Designing a minibinder against a Paracoccaceae copper(I)-binding protein

The most distinctive residue at this site was an exposed methionine, one of several clustered with histidines on the strands of the target, a copper(I)-binding protein from Paracoccaceae. The binder was a 74-residue, three-helix miniprotein. All structures and mutation effects here were computed predictions, not measurements.

Target sequence: MKYVAAALMSLLPISAFAHDYAIDGLKVAHPIAKATTETARASAGYLSITNTGETSDRLVAVEADFPRVMVHDTVVEDGVASMVHMDSITLEPGQTVVFEPGGLHVMFMGLSDQMIEGQKIPGTLIFENAGRLDIEFNVENLDGDAHANH

Starting binder: DDDEEFLEVIAFFFYMFGVMRDRLTLEVLRSLKRRFFRERRRFERRGMTEEQRREFAEARSAMLDVERDFLRRQ

Computed backbone of the complex, before any changes:
């Protein structure tokens, strides 16, 4: 519904109407959060970050209005799953880092309310060099059989 | 306030049994079950609030639902 044509014509680094966000040479695409059940105490956020610039940067934190928000990686070795806290994510020139189920994710902890499909969760990505980038995570149902109509 | 460790542990189980539930292998599920009971015993020995007991009960319910659904898919 929201049309993004104006954002494509603009030098502004942020558009609330697009799936993509930008700050300096960093592009953030498809920030989503997993819809939850009523009793869930945690959920996850996913996105991708591409460094189109010529210098490295680091994602050093993610902020959102929850008691704890952290970046974790999921690791499975010899049938044992664990989460590893990531202090930062390095973004080399030309690199795309992908957050996805079973891998890197933003962990939203201490949920007091269900995340319902269609909701938007405000968040801020904190980059060591580029600074603060405000985004929205679109809450989506990430069951394995989603049939997107578009 | 000083229960951040509890929050991280319980969030891990809700993540694995909620977000990741469709991506678990039987071997991983068995490992998660062993860890769940080990962690619950650890917190029981420390002393748990009524809310913490409820959250472990909810996580156990989620775990059993995942196990039931997994076995139906196999």
């Amino acid at each position: 519904m929201k049309y993004v044509a104006a954002a494509l014509m603009s030098l502004l680094p942020i558009s609330a109407f697009a799936h993509d966000y930008a700050i300096d040479g960093l592009k953030v695409a498809h920030p989503i959060a997993k819809a939850t059940t009523e009793t869930a105490r945690a959920s996850a956020g996913y996105l991708s970050i591409t460094n189109t610039g010529e210098t490295s940067d680091r994602l050093v934190a993610v902020e959102a209005d929850f008691p704890r928000v952290m970046v974790h990686d999921t690791v499975v070795e010899d049938g044992v799953a664990s989460m590893v806290h990531m202090d930062s994510i390095t973004l080399e020139p030309g690199q795309t880092v992908v957050f996805e189920p079973g891998g890197l994710h933003v962990m939203f902890m201490g949920l007091s309310d269900q995340m319902i499909e269609g909701q938007k969760i405000p968040g801020t990505l904190i980059f060591e060099n580029a600074g603060r980038l405000d985004i929205e995570f679109n809450v989506e149902n990430l069951d394995g059989d989603a049939h997107a109509n578009h | 306030d000083d229960d951040e460790e509890f929050l991280e542990v319980i969030a891990f189980f809700f993540y694995m049994f909620g977000v990741m539930r469709d991506r678990l292998t039987l071997e991983v599920l068995r490992s998660l079950k062993r860890r769940f009971f080990r962690e619950r015993r650890r917190f029981e020995r420390r002393g748990m609030t009524e809310e913490q007991r409820r959250e472990f009960a909810e996580a156990r319910s989620a775990m059993l639902d995942v196990e039931r659904d997994f076995l139906r898919r196999q």

That methionine was the target's M109. The binder's first helix lay across it and the neighboring strands, the following loop and second helix met nearby target loops, and the third helix reached the target's R41. Each step mutated the running best, initially the starting binder.

With Y15R, binding was likely to be far poorer. On the first helix, Y15 had packed against the target's A44, M83, H105 and M107 and hydrogen-bonded to H105. The arginine variant could not be placed reliably, probably because a flexible, charged side chain was a poor substitute for a ring in this largely nonpolar patch.

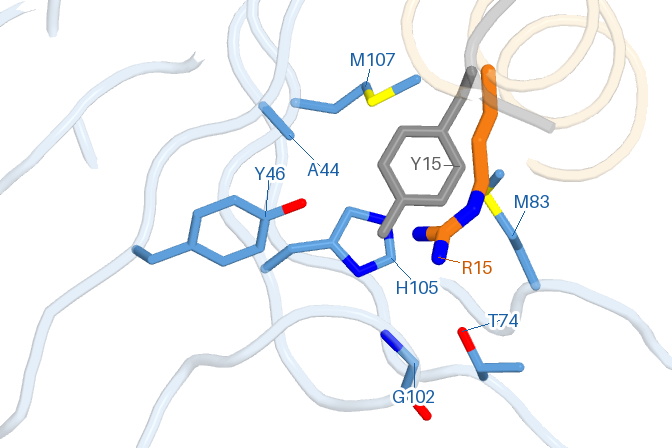
Y15R near target M83, H105 and M107, with the old side chain gray, the new one orange and target residues blue. Only one of the repeated predictions is pictured each time, with dashes for its possible hydrogen bonds; the text counts only contacts that most of the models share.

The E4L/R23K/E27W change was predicted to hurt binding badly. Binder E4 had formed a salt bridge with target R68, loop residue R23 had touched target P101, and second-helix E27 had rested on target G79. No dependable pose emerged, so the damage could not be traced to one mutation.

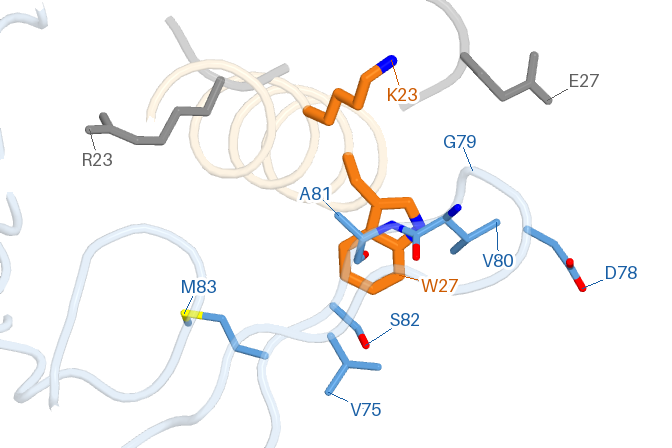
E27W and R23K laid onto the earlier pose, with target D78, G79 and V80.

The L7W variant's predicted affinity rose far above the running best, and it was carried forward. The first-helix leucine had touched the target's R68, M109 and G110. Tryptophan kept R68 and M109, where its broad ring plausibly suited both the guanidinium group and the sulfur. Binder E8 also gained a hydrogen bond to target H85, while binder Y15 traded target A44 for T74.

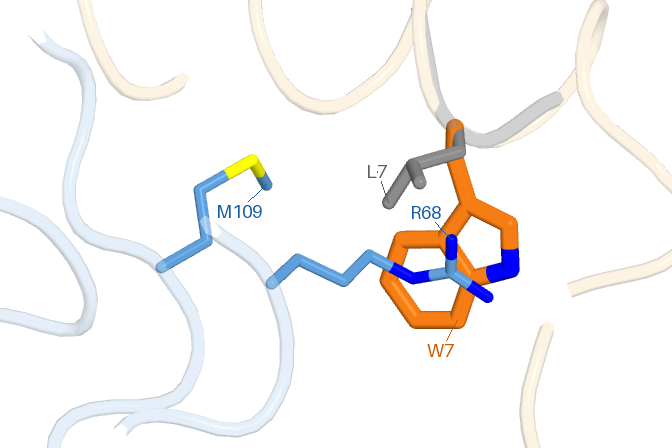
L7W beside target R68 and M109, with the old binder laid onto the new pose.

With E55Q, binding was expected to be much weaker. Third-helix E55 had formed a salt bridge with target R41, whereas glutamine held no lasting contact. Binder E8 also lost a hydrogen bond to target H72. The two side chains were similar in size, so the missing charge was the likely cause.

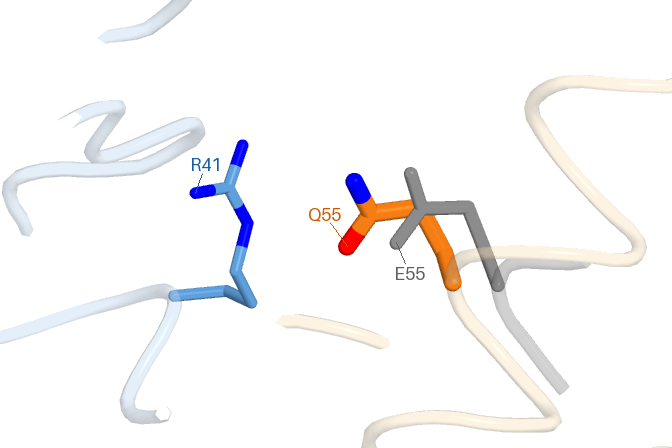
E55Q beside target R41.

The F14W/G18T/E55Q change did heavy harm to predicted binding. On the first helix, W14 extended the phenylalanine's contact with target R41 to A40 and A42. Loop position 18 only grazed target K34 with either residue. The salt bridge from position 55 was gone again, which could have explained the loss by itself.

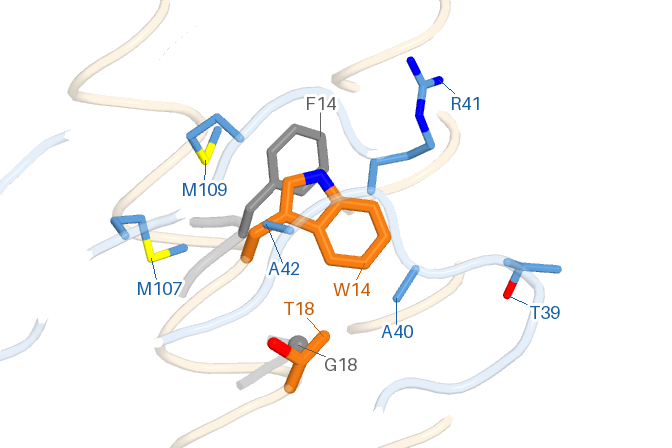
F14W and G18T with target A40, R41 and A42.

The W7L/E27R/S31N variant's computed affinity sank far below the running best. On the second helix, R27 and N31 added hydrogen bonds to the backbone of target D78 and G79, respectively. However, L7 held only target R68, losing M109, and binder E8 lost its bond to target H85. Undoing the earlier tryptophan gain was the likeliest problem.

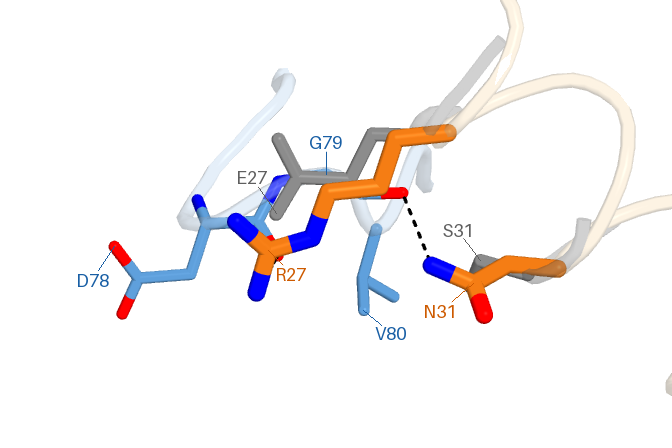
E27R and S31N along target D78, G79 and V80.

With I10L, binding was likely to be comparable. Both side chains merely brushed target M109 from the first helix, so the swap apparently mattered little. A new contact between binder E58 and target R41 brought no evident benefit, and I10 stayed.

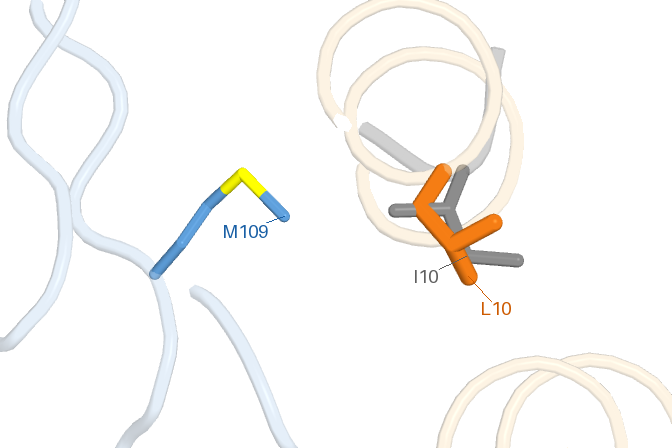
I10L near target M109.

The A11E/F14Y/S31T change was predicted to weaken binding greatly. Y14 added target A42 and M109 to its R41 contact, and position 31 stayed marginal. E11 put a carboxylate against target M109 where a methyl group had sat, and binder E8 lost both histidine hydrogen bonds. Crowding at position 11 was a plausible cause, though it was not isolated.

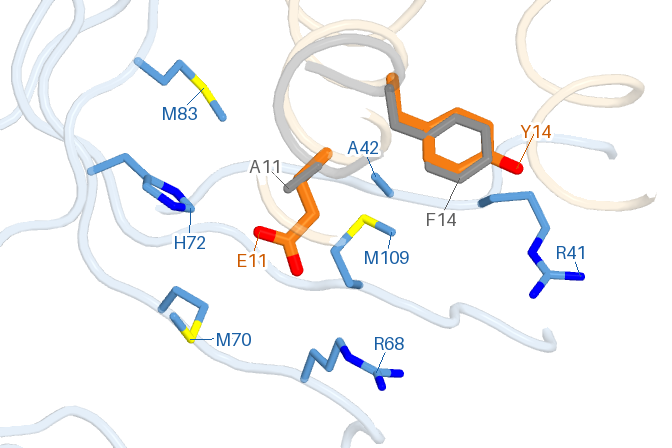
A11E and F14Y with target R41, A42, H72 and M109.

The A11K/R23K/V28Y variant's modelled affinity fell well short of the running best, by a large margin. The original residues had touched target M109, P101 and G79, respectively, but the variant had no trustworthy pose. Lysine may have been too long and polar for the alanine's place, although the other mutations could have contributed.

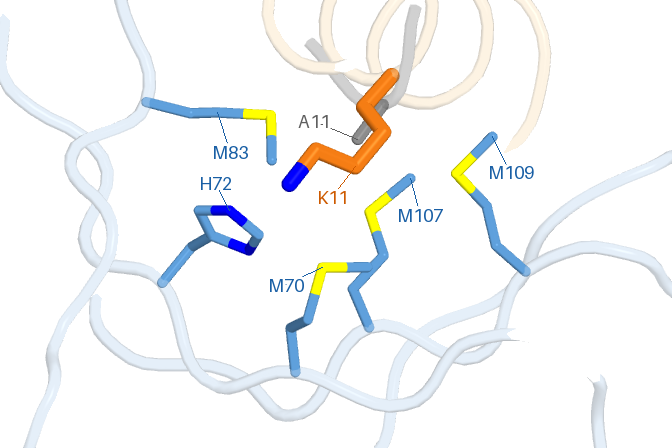
A11K among target M70, H72, M83, M107 and M109.

With D1L/E8V/A11V, predicted binding was far poorer. Position 1 stayed clear of the target. V8 touched target M83 but could not replace the glutamate's hydrogen bonds to H72 and H85. V11 added target H72 and M107, while binder Y15, M16 and E27 each lost a contact, suggesting that the binder had been nudged out of place.

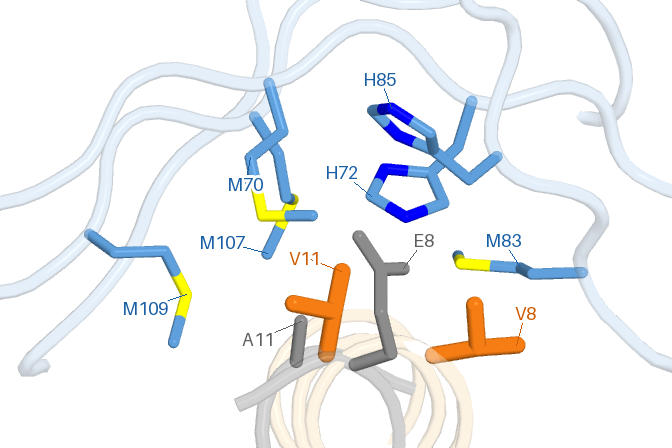
A11V and E8V with target H72, M83, H85 and M107.

The E8S change plainly hurt predicted binding. Serine only skimmed the target's M70, H72, M83 and H85, and binder Y15 lost target M83. The first helix apparently needed the reach and hydrogen-bond acceptors of glutamate to engage both histidines.

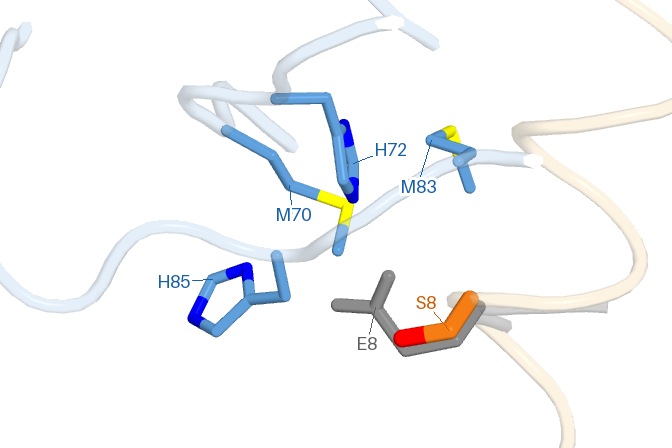
E8S facing target M70, H72, M83 and H85.

The V19Y/E27S/V28N variant's expected affinity dropped far below the running best. Loop residue V19 had nestled against target K34, S43 and A44, and the other two had rested on target G79. Tyrosine may have overfilled the valine's space, but without a credible pose that remained a guess.

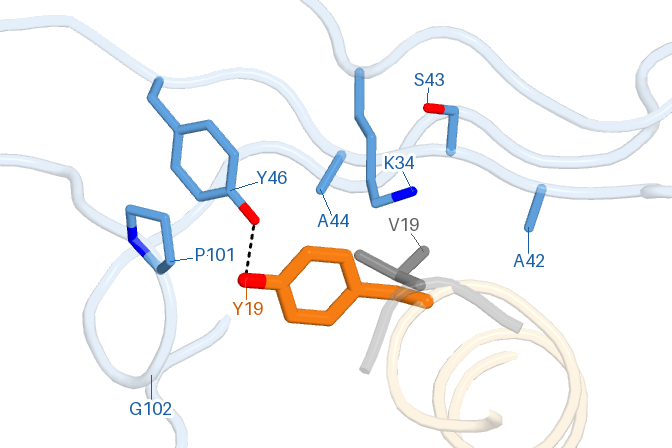
V19Y near target K34, S43, A44 and Y46.

With F14W/M16F/V19P, binding was likely to be plainly better, and this became the running best. W14 added target A42 to R41, and first-helix F16 added target T74 to A81. P19 kept the valine's contacts with target K34, S43 and A44, and binder Y15 regained target A44. Broader aromatic packing and a stiffer loop could both have helped, but no mutation could be credited alone.

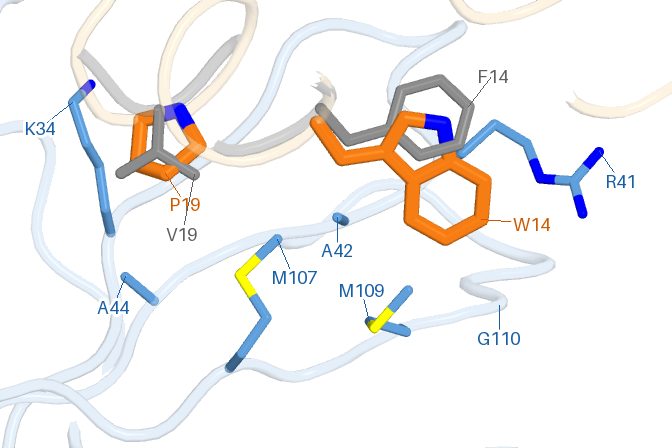
V19P and F14W with target K34, R41, A42 and A44.

The A11R/F16Y/M20K change was predicted to damage binding severely. A11 had packed on target M109, F16 on T74 and A81, and loop residue M20 on P101 and G102. The variant found no convincing placement, perhaps because all three nonpolar contacts received charged or polar groups at once.

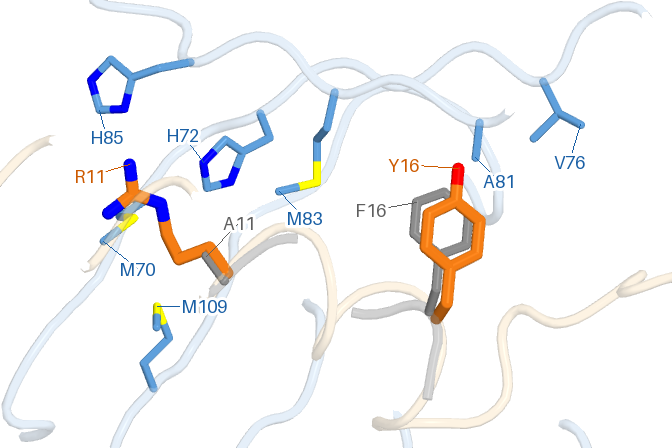
A11R and F16Y laid onto the earlier pose, with target H72, V76, A81 and M109.

The E51D variant's predicted affinity stayed level with the running best. Third-helix E51 had paired with target R41 in the starting design, but by now had no stable contact. Aspartate had none either, and was not kept.

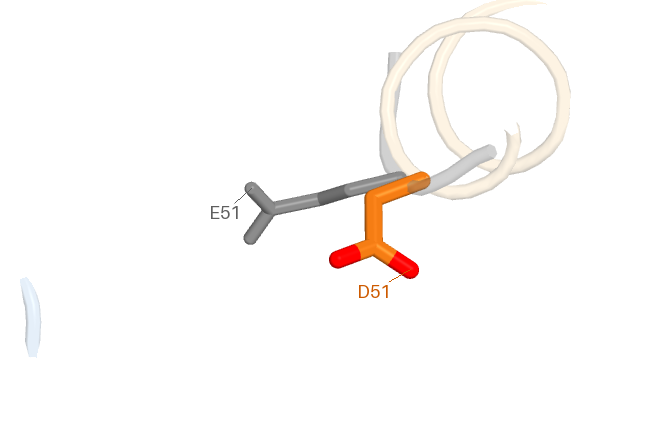
E51D, with no target residue close enough to draw.

With E27R, binding was expected to be about the same. Arginine kept the contact with target G79, added D78 and hydrogen-bonded to its backbone. Such an exposed bond may have offered little over water. E27 stayed, and the result made E27R an unlikely culprit in W7L/E27R/S31N.

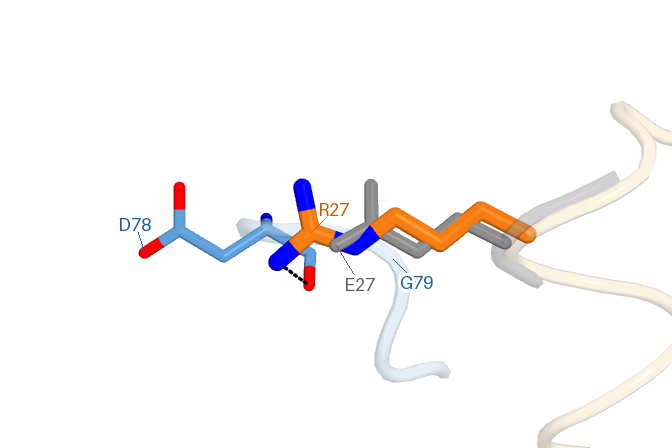
E27R beside target D78 and G79.

The E4D/D22A/R73Q change was neutral for predicted binding and was not retained. E4's faint remaining contact with target R68 disappeared, and position 73 stayed off the interface. In the loop, A22 still touched target D143 without the aspartate's like charge, and binder R23 gained a hydrogen bond to the backbone of target L142. These apparent improvements produced no net gain.

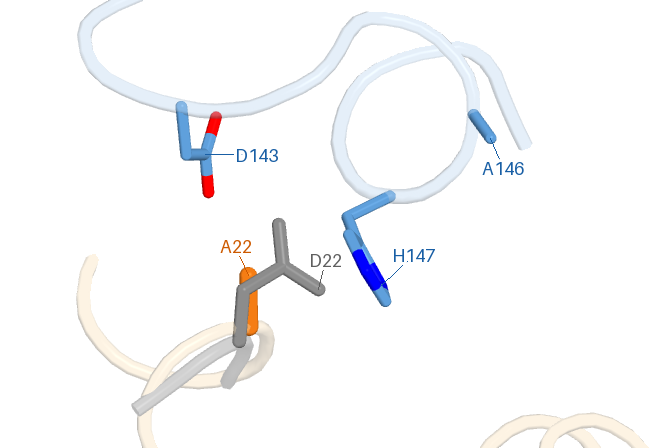
D22A near target D143, A146 and H147.

The A11V variant's computed affinity sank far below the running best. Valine added target M83 and M107 to the alanine's M109 contact, but binder E8 lost its packing and hydrogen bond with target H85. Even this small enlargement seemed to prop the helix away from its preferred position, consistent with every other variant tried at position 11.

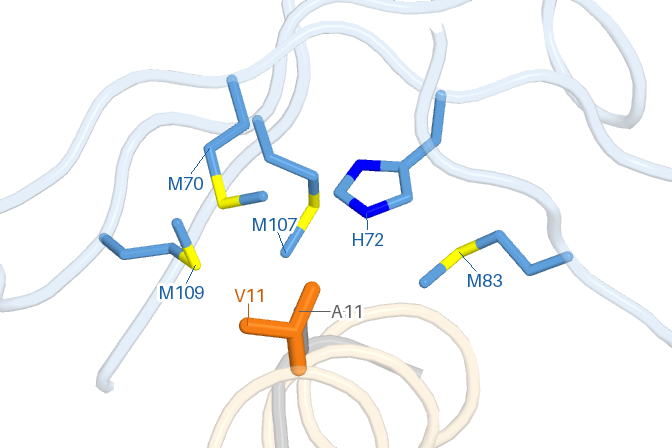
A11V among target M70, H72, M83, M107 and M109.

The overall best carried L7W/F14W/M16F/V19P. Its interface was predicted with confidence, and its expected binding was far better than the starting design's.

Final binder: DDDEEFWEVIAFFWYFFGPMRDRLTLEVLRSLKRRFFRERRRFERRGMTEEQRREFAEARSAMLDVERDFLRRQ

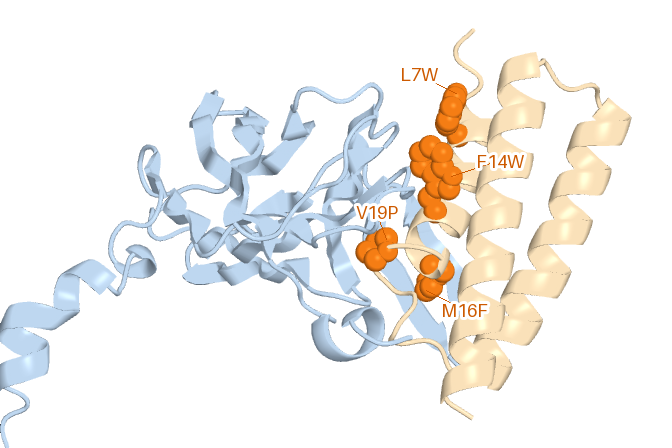
The final complex, with the target pale blue, the binder pale orange and the side chains that differ from the start as orange spheres.

The predictions favored a first helix lying close against the target's methionines and histidines. On the binder, that meant tryptophan at 7 over target R68 and M109, glutamate at 8 reaching target H72 and H85, a small alanine at 11, and tyrosine at 15 against target M83, H105 and M107. Binder F12 covered target A81 through M83 but was never varied. W14, F16 and P19 were favored as a set, and the third helix needed the negative charge of E55 opposite target R41.

Binder positions 10, 27 and 51 tolerated the single swaps tried, as did 4, 22 and 73 together. The predictions argued against enlarging position 11, shortening E8, putting arginine at 15 or neutralizing E55. They also gave no reward for extra contacts that came at the expense of those anchors.